# Designing a minibinder for a GIY-YIG nuclease family protein

The target is a GIY-YIG nuclease family protein from Eubacteriales.

Target sequence: MAYIYMLRCEDGSLYTGITKNMRRRMREHYYKKKSGAKYTRSRQIQSLEMVWETEEWSYAAKLEFRIKQLDRPHKEELIADPQRVREIAGLCEESISYEPHPEWELHMYLEDEQEQEV

Starting binder: MIDLTPEERRRTVRALAALMAALHRLALELKGRDQEAVRELGDFYALIMGYYLDLYPEIDEAFHAEYPDQ

A model of the two together, with the target as the first chain:
Amino acid sequence: MAYIYMLRCEDGSLYTGITKNMRRRMREHYYKKKSGAKYTRSRQIQSLEMVWETEEWSYAAKLEFRIKQLDRPHKEELIADPQRVREIAGLCEESISYEPHPEWELHMYLEDEQEQEV
Amino acid sequence: MIDLTPEERRRTVRALAALMAALHRLALELKGRDQEAVRELGDFYALIMGYYLDLYPEIDEAFHAEYPDQ
Repeated sequence: MAYIYMLRCEDGSLYTGITKNMRRRMREHYYKKKSGAKYTRSRQIQSLEMVWETEEWSYAAKLEFRIKQLDRPHKEELIADPQRVREIAGLCEESISYEPHPEWELHMYLEDEQEQEV
Repeated sequence: MIDLTPEERRRTVRALAALMAALHRLALELKGRDQEAVRELGDFYALIMGYYLDLYPEIDEAFHAEYPDQ
């Protein structure tokens, strides 16, 4: 499985990326942004806005390519109505499935799966 | 399988990131004028990411430095 995700940064910008491992990638974004690097200070992540799940790397990359071409209003529309991803992103391949996961949130990937109280 | 020196790896990553950024810029230029070309560029981008991102995970960061979101 492969994933396409959209992050909202603290400066209000949106970031689109792909991964095969959501936990690893979300932790890389979160902890790397906290390093204090001057280039990325204004781009600390605030929230995970949307994730789509698909079967293949190439399908994820196709969606990422199209999302990066959208203007800001259409990116916000896509977050608000992720079921319309093909229509909004202009993808015509009906055999490709993109399953939205609006219930997936950033904090779910930052938690230690073992309680620290032990 | 080709073993790259650390410097050859860095140059390869930089070149791929620059290529991926150029593909996005070209797609924006053709948007609304040649939808078939935009689709073909997206397919080529997908091949690059589908093949090279596992080998060179640093491409993702390098690419976003060349072609930042908004």

All structures and binding effects here are computed by a model, not measured.

## Asp60Glu

Does it help to lengthen the binder's Asp60, in helix 3, which hydrogen-bonds to target Tyr15 and forms a salt bridge with target Arg25?

Result: Predicted binding is about the same, so the starting binder remains the working design. Glutamate keeps the salt bridge and escapes the like charge of target Glu64, but loses the hydrogen bond. These changes may cancel.

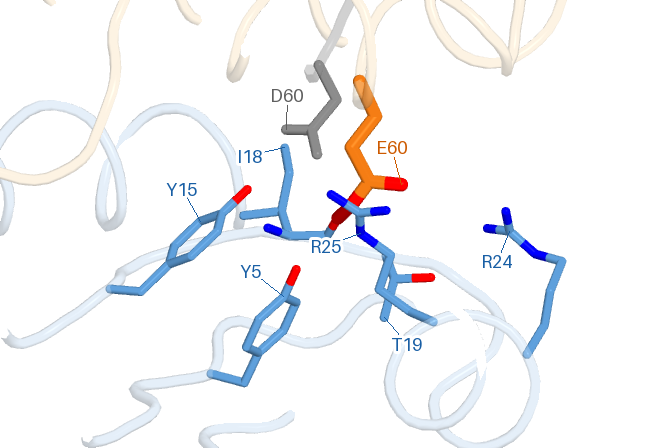
Asp60Glu near target Tyr15 and Arg25, with the old side chain gray, the new one orange and target residues blue. The close-ups each come from a single predicted structure, whose polar contacts are dashed; some don't hold up in repeat predictions, and the text doesn't count them.

## Tyr45Gly, Gly50Asn and Asp60Trp

What if all three change together? In binder helix 2, Tyr45 lies against target Ala61, Glu64 and Phe65, hydrogen-bonding to Glu64, while Gly50 grazes target Trp57. Binder Asp60 pairs with target Arg25.

Result: The mutant is far less likely to bind, by the model, and cannot be placed reliably. Removing the well-connected tyrosine ring is a plausible cause, though tryptophan also gives up the charge needed for a salt bridge.

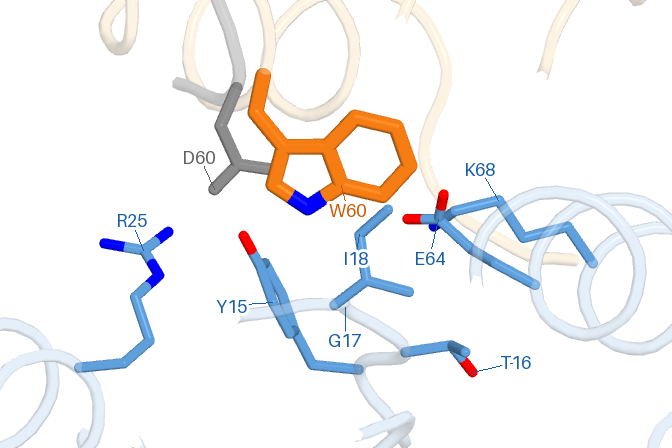
Asp60Trp, overlaid on the earlier pose, near target Tyr15, Ile18 and Arg25.

## Ala46Arg, Asp54Glu and Glu61Thr

How does the binder take these substitutions? Its Ala46 rests on target Ser58, its Asp54 skims target Lys20 and Trp57, and its Glu61 forms a salt bridge with target Lys32.

Result: A large predicted loss follows, with no trustworthy binding arrangement. Arginine may crowd the space that alanine fills, and threonine cannot form a salt bridge, but their effects are not separated.

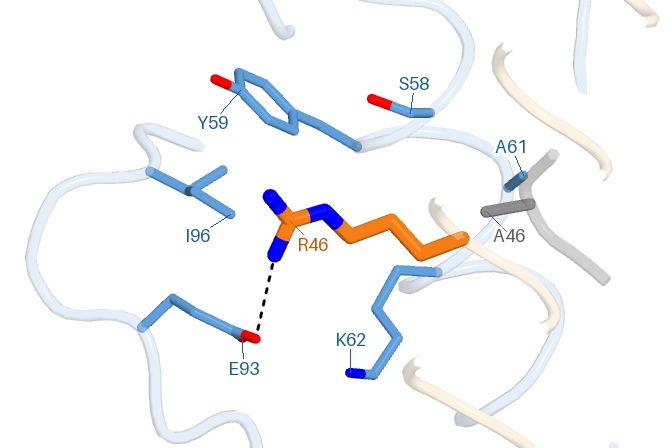
Ala46Arg beside target Ser58, Ala61 and Lys62.

## Arg39His and Met49Glu

What happens when two residues in binder helix 2 change: Arg39, which brushes target Glu93, and Met49, which lies against target Ile18?

Result: The predicted effect is strongly negative, and the model finds no convincing complex. Putting a charge against a hydrophobic surface costs favorable contact with water, so Met49Glu is the likelier suspect.

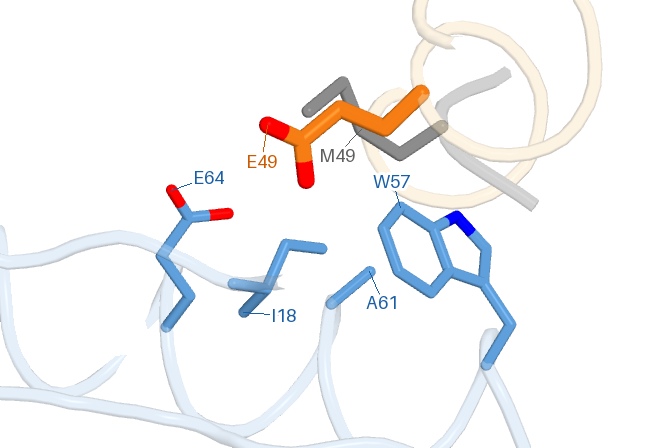
Met49Glu near target Ile18, Trp57 and Ala61.

## Met20Lys and His24Phe

What about two substitutions in binder helix 1? Met20 has no lasting contact, while His24 sits against target Phe65 and Lys68.

Result: The pair brings a large predicted gain and becomes the working design. The binder repositions, and its Lys20 forms a salt bridge with target Glu64, despite the nearby positive charge of target Lys68. Binder Phe24 keeps histidine's partners, and its nonpolar ring probably suits a phenylalanine and a lysine's hydrocarbon stem better. Either substitution, or both, may be responsible.

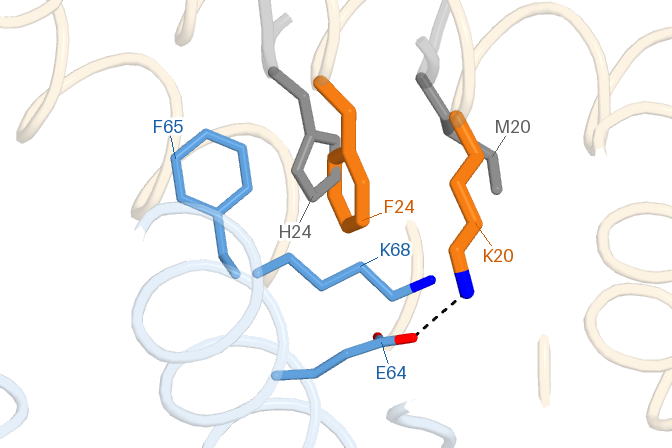
Met20Lys and His24Phe with target Glu64, Phe65 and Lys68.

## Ala27Thr

Can threonine replace the binder's Ala27, which meets target Phe65 from helix 1?

Result: This single substitution makes binding far less likely in the model. Threonine still touches target Phe65 and also reaches Gln69, so an added contact need not help. Its branched, polar side chain may fit poorly against the ring, and it favors a helix less than alanine does.

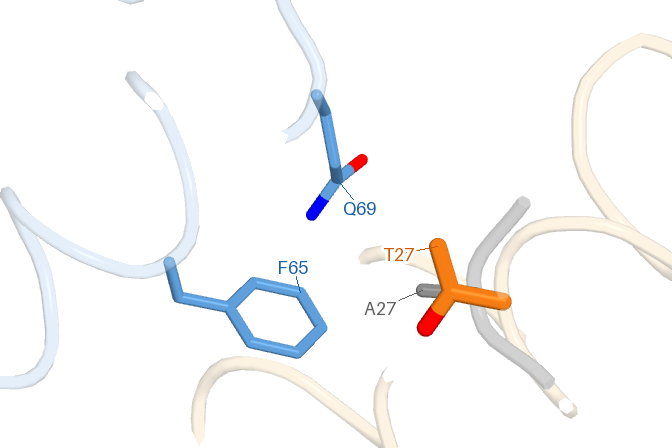
Ala27Thr beside target Phe65 and Gln69.

## Ala46Pro

What does proline do in place of binder Ala46, now lying against target Ser58 and Lys62?

Result: The predicted effect is roughly neutral, and alanine stays. Proline contacts target Ala61 and Lys62, while binder Asp54 loses a hydrogen bond to target Trp57. Proline often disrupts helices, but its compact ring seems to be accommodated here.

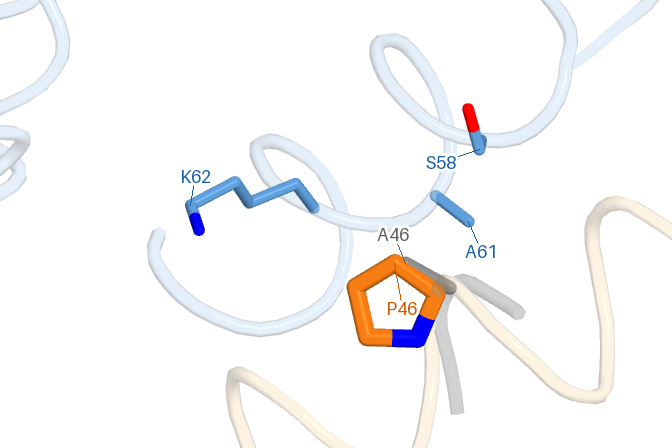
Ala46Pro with target Ser58, Ala61 and Lys62.

## Asp43Glu and Glu61Asp

What if two binder acids trade lengths? Asp43 forms a salt bridge with target Lys62 near Glu93, and Glu61 now sits by the similarly charged target Glu28.

Result: The mutant shows a predicted loss. Binder Glu43 keeps its bridge, and Asp61 gains bridges to target Arg25 and Lys32, though it stays near Glu28. Binder Met49 leaves target Ala61, but the contacts give no clear explanation.

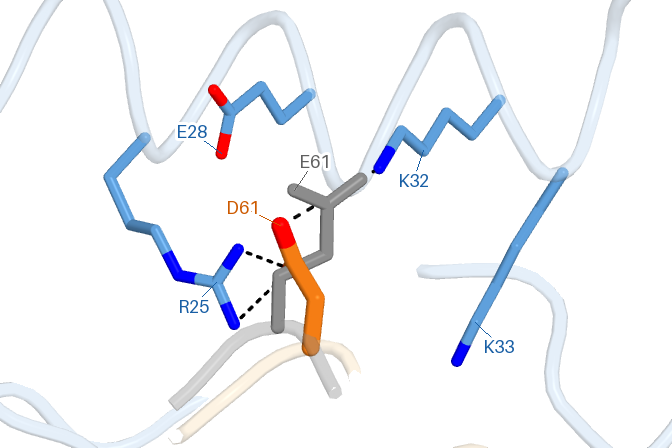
Glu61Asp among target Arg25, Glu28 and Lys32.

## Leu23Phe and Glu61Tyr

How do aromatic rings fare at binder Leu23, on the fringe of target Phe65, and binder Glu61, near target Glu28?

Result: By the model, this mutant is less likely to bind. Binder Phe23 remains peripheral, and Tyr61 leans on target Arg24. The hydrogen bond from binder Asp54 to target Trp57 disappears, as does the contact of binder Met49 with target Ala61, perhaps outweighing the relief from repulsion.

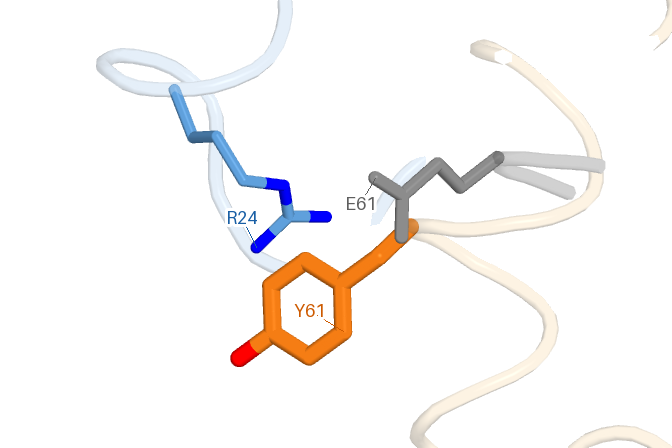
Glu61Tyr next to target Arg24, with the old binder overlaid on the new pose.

## Glu61Trp

What if the only substitution is tryptophan at binder Glu61, the acid facing target Glu28?

Result: The predicted effect is negative. Tryptophan lies against target Arg25 and Glu28 and hydrogen-bonds to the latter, but binder Asp69 loses its salt bridge with target Arg43. An acid may suit this largely basic neighborhood better than its one unfavorable neighbor suggests.

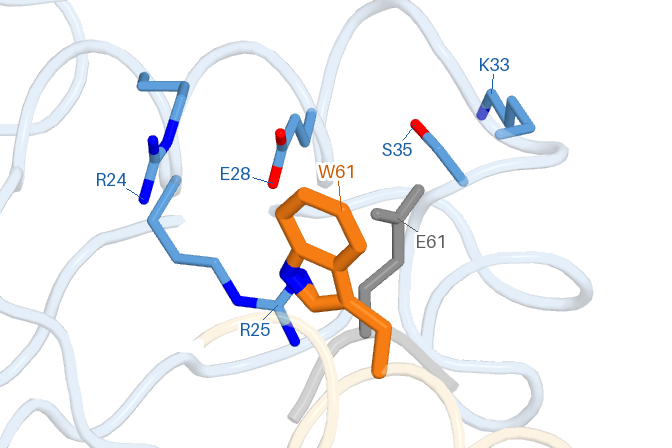
Glu61Trp near target Arg24, Arg25 and Glu28.

## Pro57Tyr and His64Val

What comes of altering binder helix 3 at Pro57, which has no regular partner, and His64, which contacts target Tyr15 and His29?

Result: There is little predicted change, and the working design stands. The binder settles differently, with Tyr57 touching target Thr19 and Arg25 and hydrogen-bonding to Thr19. Binder Val64 retains only target Tyr15, and binder Asp54 loses its links to target Lys20 and Trp57. Gains and losses appear to balance.

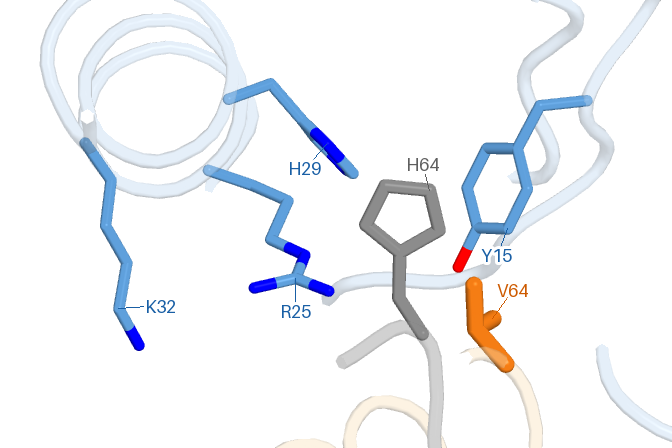
His64Val near target Tyr15 and His29.

## Met1Gln

Does it matter if Met1, in the binder's opening loop and without a stable target contact, becomes glutamine?

Result: The model predicts a gain, making this the working design. Glutamine finds no steady partner either. A salt bridge appears between binder Glu66 and target Lys38, but nothing in the contacts explains how the substitution would cause it.

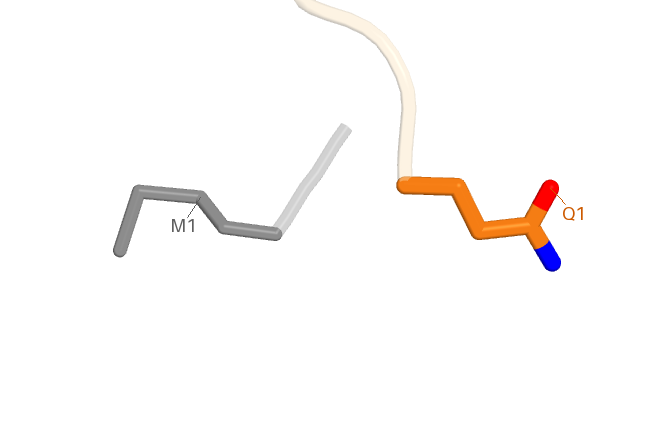
Met1Gln, with the old binder overlaid on the new pose and no target residue close enough to draw.

## Leu23Met, Ala46Arg and Met49Ala

How does this trio fare? Binder Leu23 grazes target Phe65, binder Ala46 rests against target Lys62, and binder Met49 covers target Ala61.

Result: The predicted loss is large. Binder Met23 and Ala49 make little or no contact. Binder Arg46 pairs with target Glu93 but brings positive charge beside target Lys62, whose salt bridge with binder Asp43 vanishes. Both mutants containing Ala46Arg do badly, which suggests a poor fit, although neither isolates it.

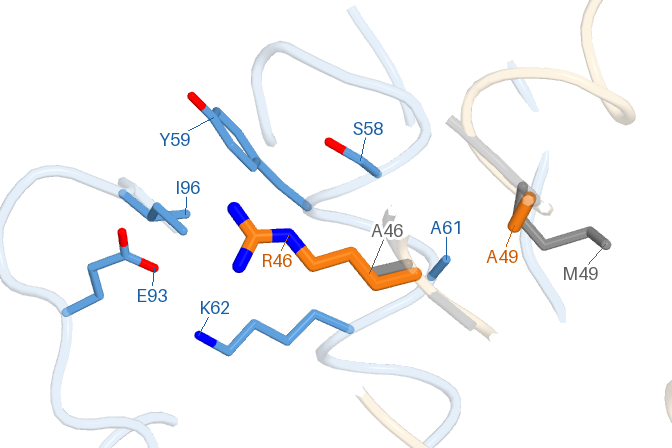
Ala46Arg and Met49Ala near target Ser58, Ala61, Lys62 and Glu93.

## Leu28Phe, Ala46Leu and Ala65Pro

What if these three grow larger? Binder Leu28 skims target Lys68 and Gln69, binder Ala46 meets target Lys62, and binder Ala65, in helix 3, brushes target Lys38.

Result: Predicted binding falls sharply. The binder moves, with Phe28 and Pro65 only marginally engaged. Its Leu46 reaches target Ala61 and Lys62, but its Asp43 again loses the bridge to Lys62. Bulk at position 46 may be to blame, or proline may strain helix 3.

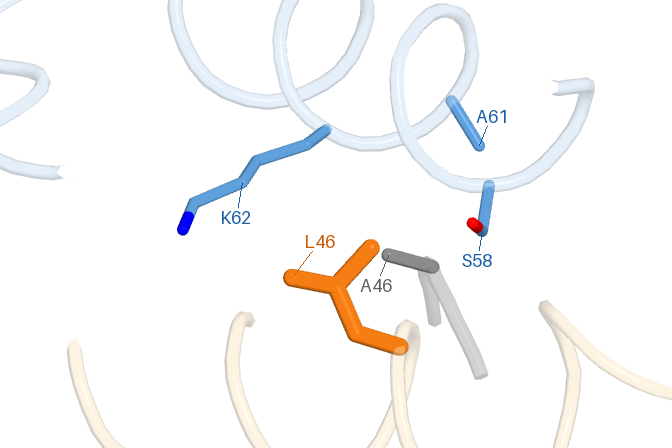
Ala46Leu beside target Ser58, Ala61 and Lys62.

## Leu23Ala, Phe24Tyr and Arg39Trp

What follows from changing binder Phe24, nestled against target Glu64, Phe65 and Lys68, along with binder Leu23 and Arg39, which lightly touch target Phe65 and Arg66 respectively?

Result: The predicted effect is heavily negative. Binder Ala23 stays marginal, and Trp39 lies along target Arg66. Binder Tyr24 hydrogen-bonds to target Glu64, while binder Tyr45 loses its own bond to that residue. The hydroxyls may compete, though the other substitutions could also contribute.

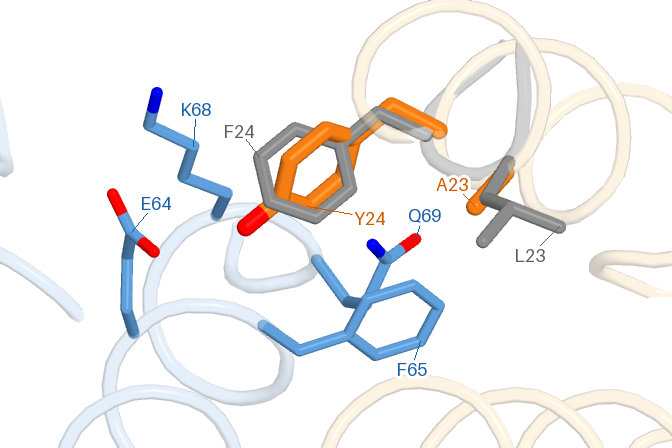
Phe24Tyr and Leu23Ala near target Glu64, Phe65 and Lys68.

## Arg39Lys, Glu61Ala and Glu66Asp

What happens when three charged binder residues are shortened? Arg39 grazes target Arg66, Glu61 sits near target Glu28, and Glu66 forms a salt bridge with target Lys38.

Result: This mutant is much less likely to bind, according to the model. Binder Lys39 remains peripheral, while Ala61 and Asp66 lack consistent contacts. The binder shifts, and its tail loses links to target Arg43 and Lys68. Trimming the acids may loosen this end of the interface.

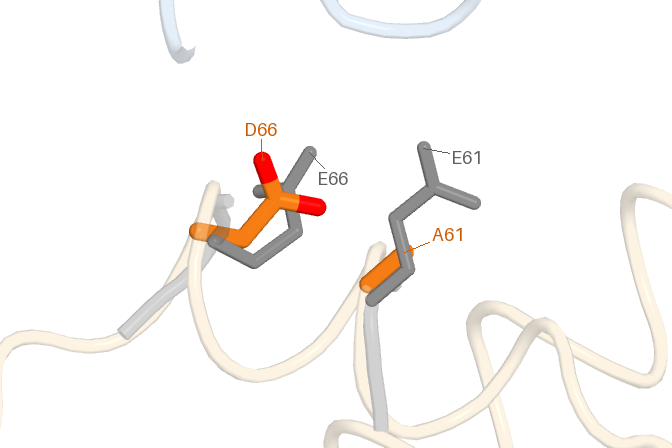
Glu61Ala and Glu66Asp, with the old binder overlaid on the new pose and no target residue close enough to draw.

## Arg39Asp, Tyr52Phe and Asp60Glu

What is the effect of these three together? Binder Arg39 brushes target Arg66, binder Tyr52 has no persistent contact, and binder Asp60 pairs with target Arg25.

Result: A predicted gain makes this mutant the working design. Binder Asp39 forms a salt bridge with target Arg66, while Phe52 stays unengaged. Binder Glu60 trades its salt bridge for a backbone-mediated hydrogen bond with target Arg25, and it joins binder Leu53 against target Ile18. Asp60Glu alone was neutral in the starting binder, so the charge reversal is an attractive but unproven explanation.

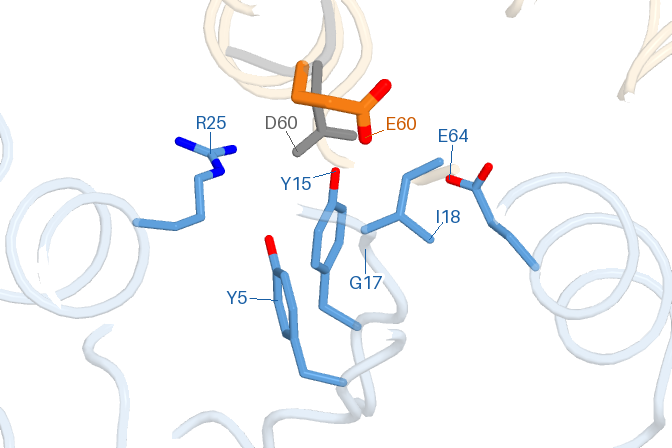
Asp60Glu near target Ile18, Arg25 and Glu64.

## What the target wants from a binder

The best design overall carries Met1Gln, Met20Lys, His24Phe, Arg39Asp, Tyr52Phe and Asp60Glu. It is predicted to bind far better than the starting binder, with a confidently modelled interface.

Final binder: QIDLTPEERRRTVRALAALKAALFRLALELKGRDQEAVDELGDFYALIMGYFLDLYPEIEEAFHAEYPDQ

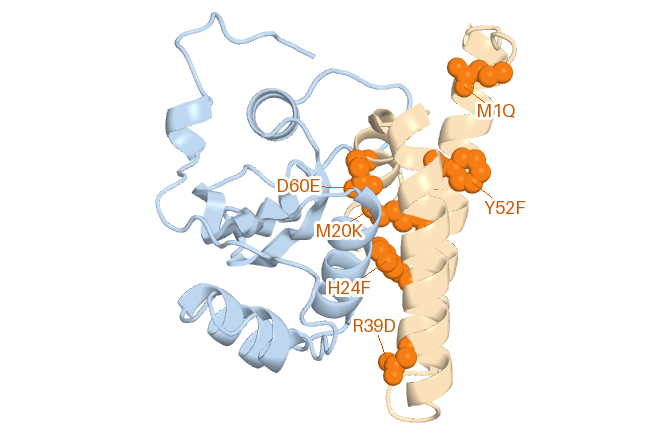
The whole final complex, with the target pale blue, the binder pale orange and side chains that differ from the start as orange spheres.

The predictions favor a nonpolar core around target Phe65, built from binder Phe24, Ala27, Leu41 and Tyr45, whose hydroxyl also bonds to target Glu64. Binder Leu53 covers target Ile18 and Trp57, and binder His64 meets target Tyr15 and His29. Positions 27 and 46 appear to need compact side chains: alanine at both, with proline tolerated at 46.

Around this core, the model favors complementary charges. Binder Lys20 faces target Glu64, while binder Asp39, Asp43, Asp54 and Asp69 pair with target Arg66, Lys62, Lys20 and Arg43 respectively. Glutamate is worth keeping at binder position 61, since every mutant replacing it shows a predicted loss.

The clearest substitutions to avoid are Ala27Thr and Glu61Trp, each unfavorable alone. Combined mutants also caution against bulk at 46, stripping Tyr45, charging or shortening Met49, and adding a hydroxyl to Phe24. Extra contacts are no guarantee of a predicted gain, and they often come at the expense of existing ones.